Student: The target is small ribosomal subunit protein bS6, with this sequence: MRSYQSVLIVKSDLDEAQVDRVLEKITEFLSKNNGSILKAEKWGKKRLAYRINKSRFGYYLNVYHTCESLKVPALEAAYKLYDLILKFLVIRLTDKQLELAMEHEYEVEAEEKKRSHVR

The starting design is a 77-residue minibinder: MTEEEAKKAVIKILEKLGIKNYKITLEKSDGDEYTFLVYPEKEPPIIFTVHADYEDGLIIVEVLIGNKPQIFEFPLQ

Predicted complex (target, then binder):
Amino acid sequence: MRSYQSVLIVKSDLDEAQVDRVLEKITEFLSKNNGSILKAEKWGKKRLAYRINKSRFGYYLNVYHTCESLKVPALEAAYKLYDLILKFLVIRLTDKQLELAMEHEYEVEAEEKKRSHVR
Amino acid sequence: MTEEEAKKAVIKILEKLGIKNYKITLEKSDGDEYTFLVYPEKEPPIIFTVHADYEDGLIIVEVLIGNKPQIFEFPLQ
Repeated sequence: MRSYQSVLIVKSDLDEAQVDRVLEKITEFLSKNNGSILKAEKWGKKRLAYRINKSRFGYYLNVYHTCESLKVPALEAAYKLYDLILKFLVIRLTDKQLELAMEHEYEVEAEEKKRSHVR
Repeated sequence: MTEEEAKKAVIKILEKLGIKNYKITLEKSDGDEYTFLVYPEKEPPIIFTVHADYEDGLIIVEVLIGNKPQIFEFPLQ
């Protein structure tokens, strides 16, 4: 049992209820692969560096979770088959890296304030 | 694009961001895409995704620090 971060880009035209359903589905994928969510964050709609499925935008989800390391390929296969997920990355974290990541409360307003013209 | 070219782009961005003490690990490569994880001393890992866009002659880098992606572009060499 190891700790992971899944960064997922989902279709950007989803409303909040649909995003919540995607998170429910991610929770199911984790449960079927002997994992569980530690923290889920909705990072919101962002411009993509390059097009994914003809879209220039994606909705970012960040999930800190557990998973059996041998089950990570099955988790990734489940992500790949789910049509609302455009791209994903599963990153293994050490306990210290997880602790540092979990301590970060996003200063979304402060970081966005430095660039603050993103409206 | 080679791994070394992609890594140079990552290092250039780290310099622009003022990040000095770090370790870089190649996490994934897939043809025209390289994903690097950068581990600063007292911060969570930073995700760099480096793409070669041969159509436009660019190296395109997404830097994910926390919840805000930033995009950098360099000419392909």

How does it sit on the target?

Tutor: Every structure and binding outcome here is computed, not measured. The binder lays a sheet against the target. Its T35, L37 and I47 cover the target's hydrophobic strand residues L89 and I91, while its Y39, P44 and P45 meet the target between L93 and H104. Binder H51, I60 and I71 gather at the target's A49 and Y50 loop, and binder E33 forms a hydrogen bond with target Y50 and a salt bridge with target K87. Binder E62 hydrogen-bonds to target Y60, and binder L64, N67 and P69 lie over target V7, W43 and K46.

Student: In the first trial, is binding preserved, improved, or reduced following the binder mutations E27->H and I65->E?

Tutor: Improved, in the prediction, and both are kept. In strand 1, E27 only grazes target V90, whereas histidine hydrogen-bonds to its backbone. Position 65, in strand 4, has no stable contact before or after. The new bond is a plausible cause, though the mutations are not tested separately.

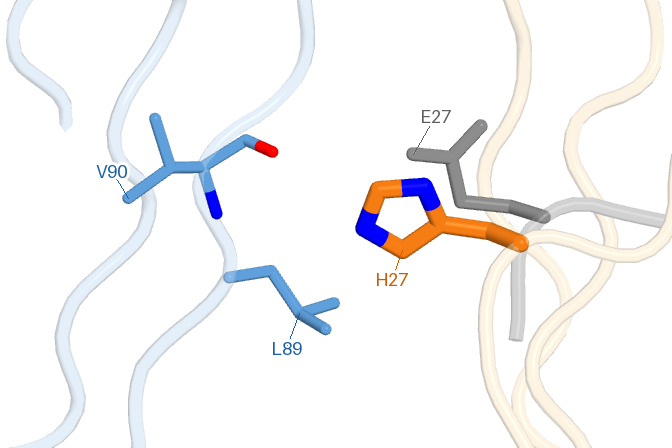
E27->H beside target L89 and V90, with the old side chain gray, the new one orange and target residues blue. Here and below, any dashes link polar atoms that lie close in one sampled model; the text counts only contacts that most of the models share.

Student: Do H27->I, E62->I and N67->W confer improved recognition of the target?

Tutor: No, predicted recognition worsens greatly, and they are dropped. The old residues hydrogen-bond to the target's V90 backbone, Y60 and K46 backbone, respectively. The variant cannot be placed reliably, so blaming the loss of polar side chains is only an inference.

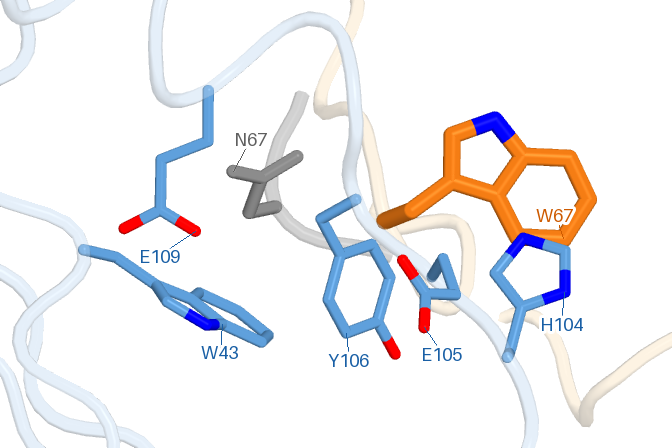
N67->W, overlaid on the earlier design's pose, near target W43, H104 and Y106.

Student: Do G66->F and N67->L make the binder stick better?

Tutor: No, they make predicted binding far worse, and neither stays. In this loop, G66 brushes target W43, while N67 rests on target W43 and Y106. Bulkier residues may not fit, but there is no trustworthy pose to show it.

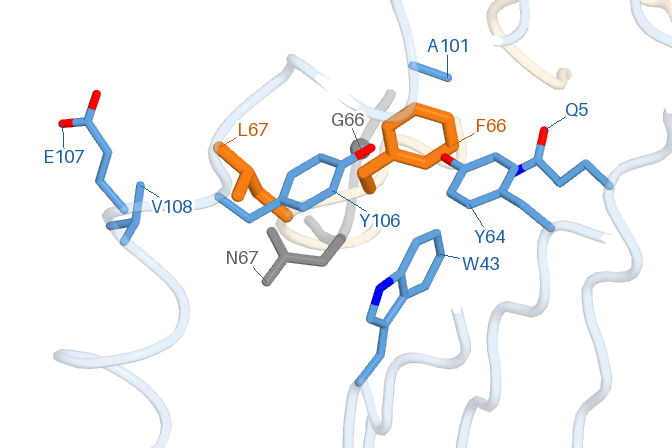
G66->F and N67->L, overlaid on the earlier design's pose, near target W43, Y64 and Y106.

Student: Is binding preserved, improved, or reduced following I71->L?

Tutor: Reduced, by prediction, so I71 stays. Either side chain reaches target A49 from strand 5, but binder H27 loses its hydrogen bond to target V90. The local contacts do not explain that effect.

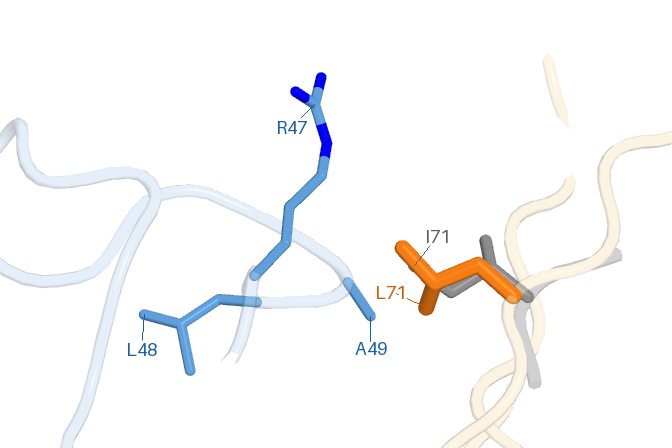
I71->L beside target R47, L48 and A49.

Student: Does P44->L confer improved recognition?

Tutor: Yes, modelled recognition improves, and L44 joins the best design so far. The loop proline touches L100 and A101 on a target helix, and leucine keeps those while adding Q97. Its longer hydrophobic side chain probably covers the helix more fully.

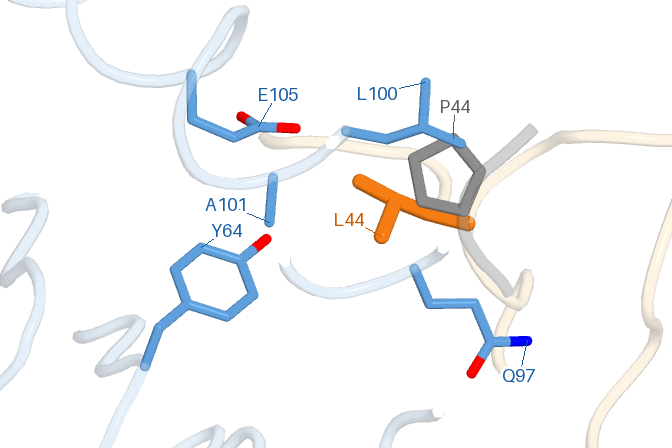
P44->L with target Q97, L100 and A101.

Student: What is your view of K28->R, I60->M and G66->D: does the binder stick better?

Tutor: No, predicted binding stays roughly where it was, and none is adopted. Unlike the lysine, R28 in strand 1 hydrogen-bonds to the target's F88 backbone, and D66 gains a bond to target H104. In strand 4, however, M60 only skims target A49 and Y50, where isoleucine sat against A49. Gains and losses may cancel.

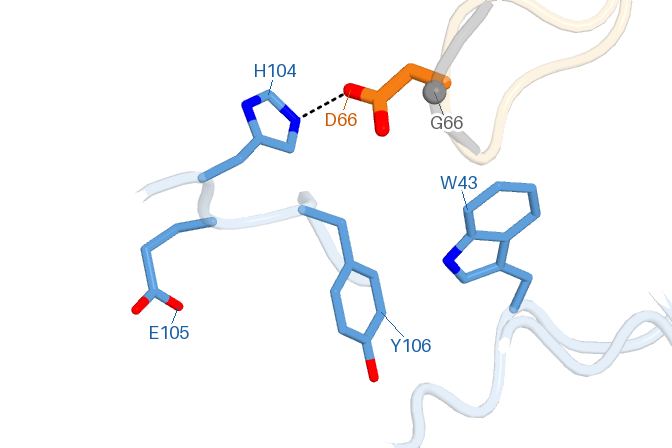
G66->D near target W43, H104 and Y106.

Student: How does binding fare following L44->I, H51->N and G66->Q?

Tutor: It is predicted to fall sharply, so all are discarded. Q66 gains a hydrogen bond to target H104, and N51 in strand 3 still meets target Y50. But I44 gives up target Q97, and binder L64 leaves target W43. Poorer packing may outweigh the new bond, though no single mutation can be blamed.

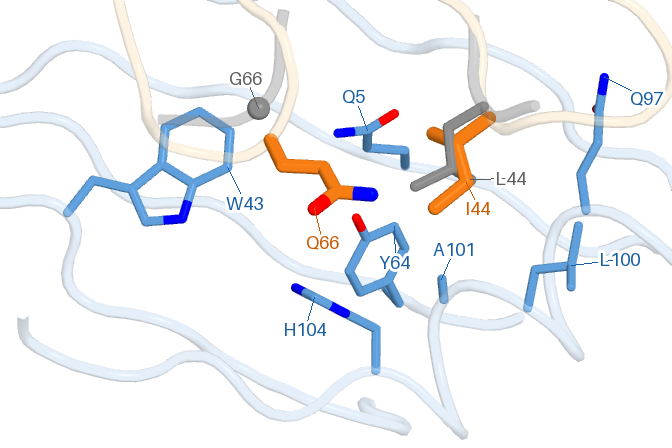
L44->I and G66->Q with target W43, Q97, L100 and H104.

Student: Do E43->R, N67->P and P69->Q confer improved recognition?

Tutor: Yes, computed recognition improves, and all are carried forward. In strand 5, Q69 keeps proline's contact with target K46 and adds a hydrogen bond to the target's R47 backbone. P67 retains the contact with target W43 and the backbone bond to K46, adds target Y106, and may stiffen the loop. Loop residue 43 remains marginal, and binder L64 loses target W43. The credit belongs to the set.

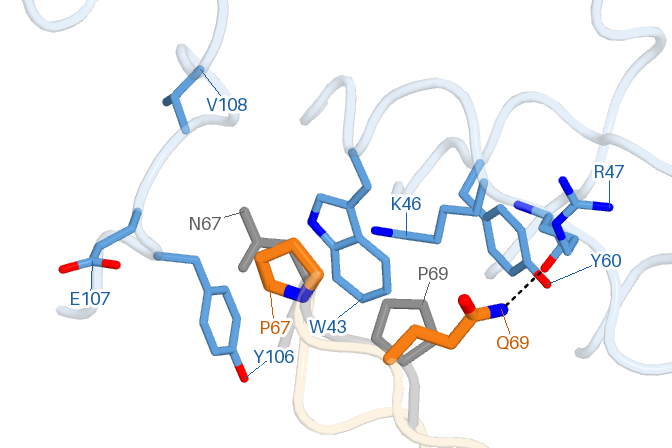
N67->P and P69->Q with target W43, K46, R47 and Y106.

Student: Does L64->A make the binder stick better?

Tutor: No, it makes predicted binding much worse, so leucine stays. From strand 4, L64 leans on target Y60, while alanine holds no lasting contact. Binder I60 also loses its packing against target A49, and binder Q69 against target K46, suggesting that the leucine helps seat this part of the sheet.

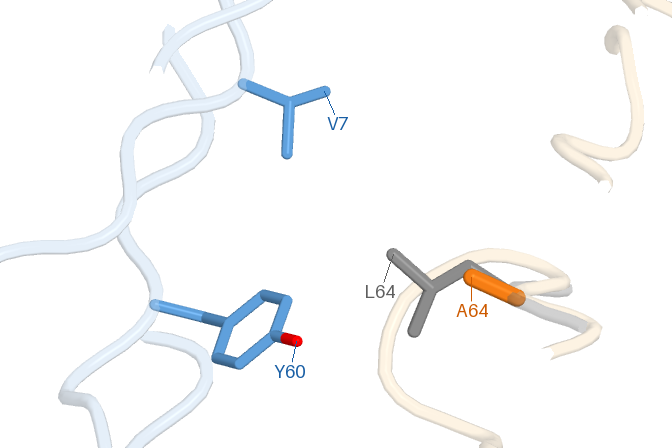
L64->A beside target V7 and Y60.

Student: Is binding preserved, improved, or reduced following E33->Y, L37->W and P67->I?

Tutor: Greatly reduced, in the prediction, and they are rejected. No dependable pose emerges, so the new contacts are unknown. In strand 2, tyrosine removes the charge that pairs with target K87, and tryptophan may crowd target I91. The loop also loses the proline that lay on target W43 and Y106.

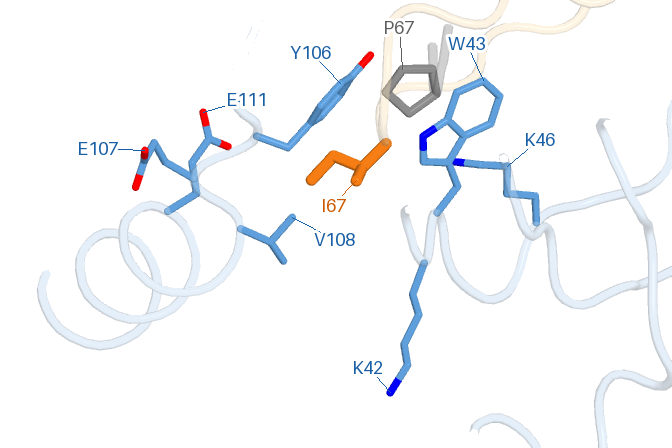
P67->I near target W43, K46 and Y106.

Student: Does G66->P confer improved recognition?

Tutor: No, predicted recognition worsens, and glycine remains. Proline settles against target W43, which glycine only brushes, and binder Q69 gains a hydrogen bond to target Y60. These gains do not explain the decline; perhaps the loop needs a backbone shape that proline cannot adopt.

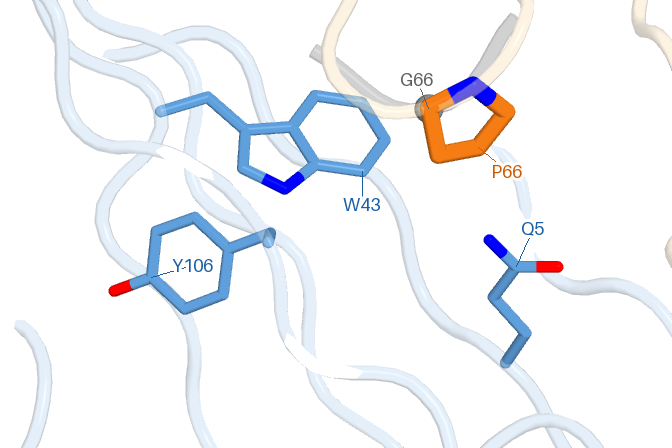
G66->P with target Q5, W43 and Y106.

Student: Would the binder stick better with K28->I, L37->I and L64->I?

Tutor: No, binding is expected to be worse, and none is kept. Position 28 stays out of steady contact, I37 still meets target I91, and I64 touches target W43 as well as Y60. Binder L44, though, loses target Q97. Branching closer to the backbone might shift how the sheet sits.

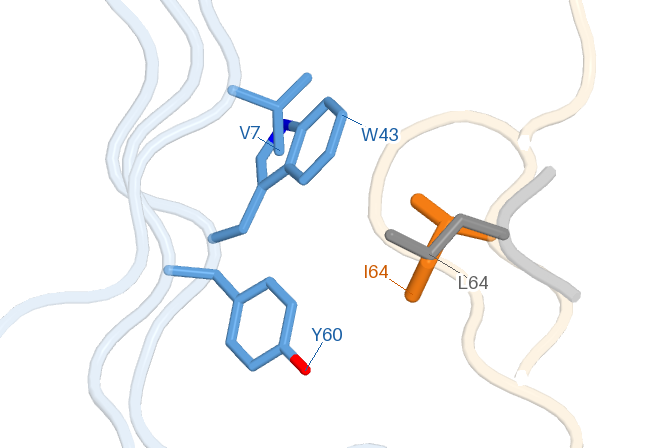
L64->I with target V7, W43 and Y60.

Student: What happens to binding following T35->L and G66->F?

Tutor: It drops steeply in the prediction, so both are set aside. Position 35, in strand 2, keeps target L89. F66 spreads over target E41, W43, N62 and Y106, and binder P45 and L64 gain packing. Yet binder H27 loses its bond to target V90, binder Y39 leaves target Q97, and binder P67 leaves target W43. The ring may win its contacts by displacing others.

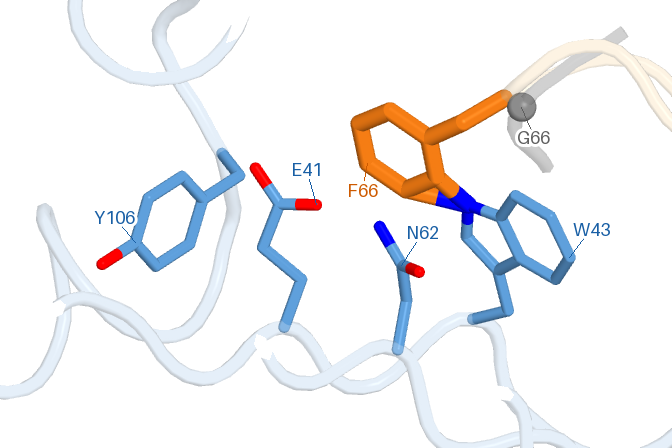
G66->F among target E41, W43, N62 and Y106.

Student: Does I60->Y confer improved recognition?

Tutor: Yes, predicted recognition improves, and this becomes the best design so far. Isoleucine contacts target A49, while tyrosine reaches target Y50 too. An aromatic ring seems to cover this target loop better than isoleucine or the flexible methionine tried earlier.

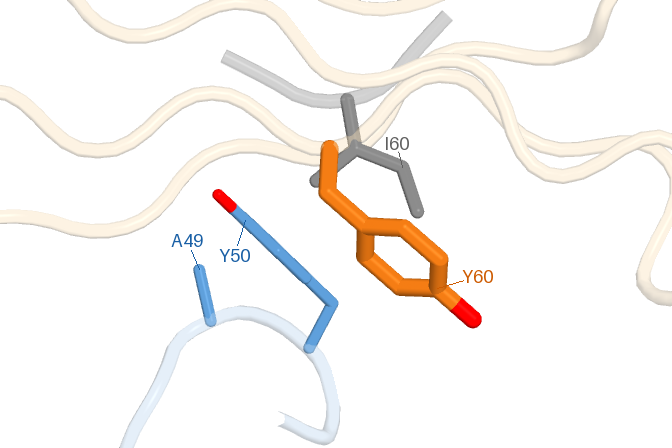
I60->Y beside target A49 and Y50.

Student: Do K12->Y, L37->K and H51->S help the binder stick?

Tutor: No, they make modelled binding far worse and are dropped. Position 12, in helix 1, has no stable contact either way. K37 still lies on target I91, but brings a charge to a hydrophobic patch. S51 only grazes the target loop where histidine rested on Y50, and binder Y60 loses that same ring. Either change could be costly.

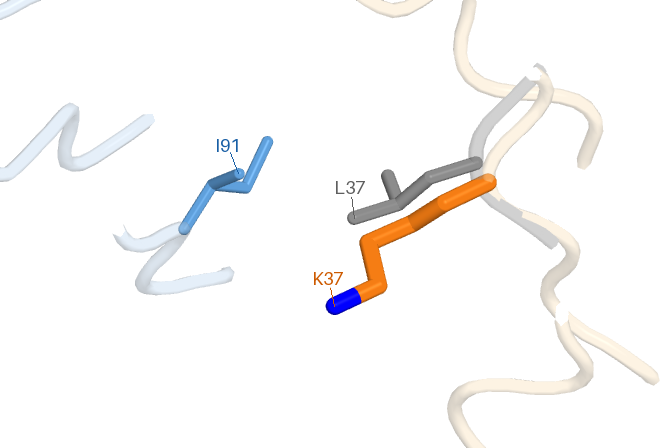
L37->K beside target I91.

Student: Is binding preserved, improved, or reduced following T25->E?

Tutor: Preserved, by prediction, and T25 is retained. Neither residue at this strand 1 position engages the target steadily, which probably explains why the added charge matters little.

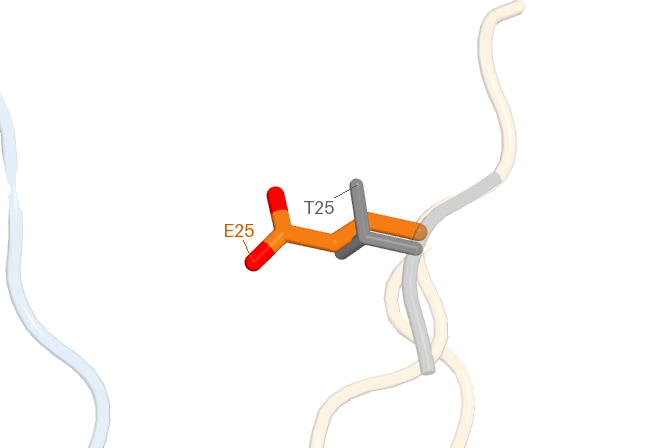
T25->E, with no target residue close enough to draw.

Student: Do I47->Q, F72->S and E73->L confer improved recognition?

Tutor: No, computed recognition is much worse, and none is taken up. In strand 3, I47 spans target L89 and I91, whereas polar glutamine keeps only L89. Binder Y60 also loses target Y50. Positions 72 and 73 in strand 5 have no lasting target contact in either design, though removing phenylalanine could disturb the binder's own fold.

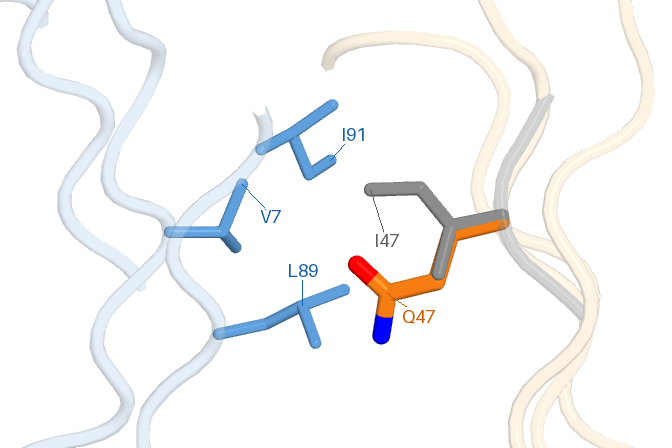
I47->Q with target V7, L89 and I91.

Student: Does K42->G make the binder stick better?

Tutor: No, expected binding is about the same, and K42 stays. Lysine and glycine alike only skim target L100 from this loop, so the side chain appears to contribute little.

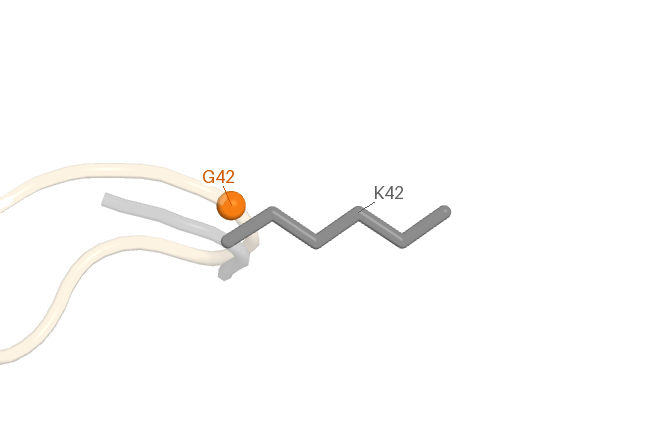
K42->G, with no target residue near enough to show.

Student: Which design is best overall?

Tutor: The one carrying E27->H, E43->R, P44->L, I60->Y, I65->E, N67->P and P69->Q. It is predicted to bind far better than the start, with a confidently modelled interface. Its sequence is: MTEEEAKKAVIKILEKLGIKNYKITLHKSDGDEYTFLVYPEKRLPIIFTVHADYEDGLIYVEVLEGPKQQIFEFPLQ

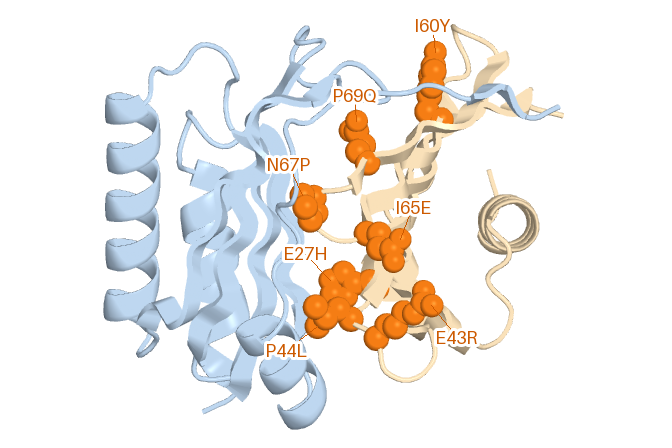
The final complex, with the target pale blue, the binder pale orange and side chains that differ from the start as orange spheres.

Student: What does this target want from a binder?

Tutor: The predictions favor a sheet with closely fitting, largely hydrophobic side chains: binder T35, L37 and I47 over target L89 and I91, binder L64 on target Y60, and binder I71 on target A49. The clearest gains, each from a lone mutation, are leucine at binder position 44 against the target helix, which binder Y39 also touches, and tyrosine at binder position 60, which joins H51 against target Y50.

Around that packing, they favor well-placed polar groups: binder H27 and Q69 bonding to the target backbone, binder E33 pairing with target Y50 and K87, and binder E62 bonding to target Y60. Beside target W43, the preferred binder loop has G66 followed by P67. Apart from G66, these positions change only in combinations, so their individual roles are less certain.

The predictions argue against alanine at binder position 64, leucine at 71, and proline at 66. More tentatively, they disfavor phenylalanine at 66, bulky hydrophobic residues at 67, smaller residues at 51, and charged or polar replacements at 37 and 47. An added contact seems worthwhile mainly when the rest of the interface stays largely seated.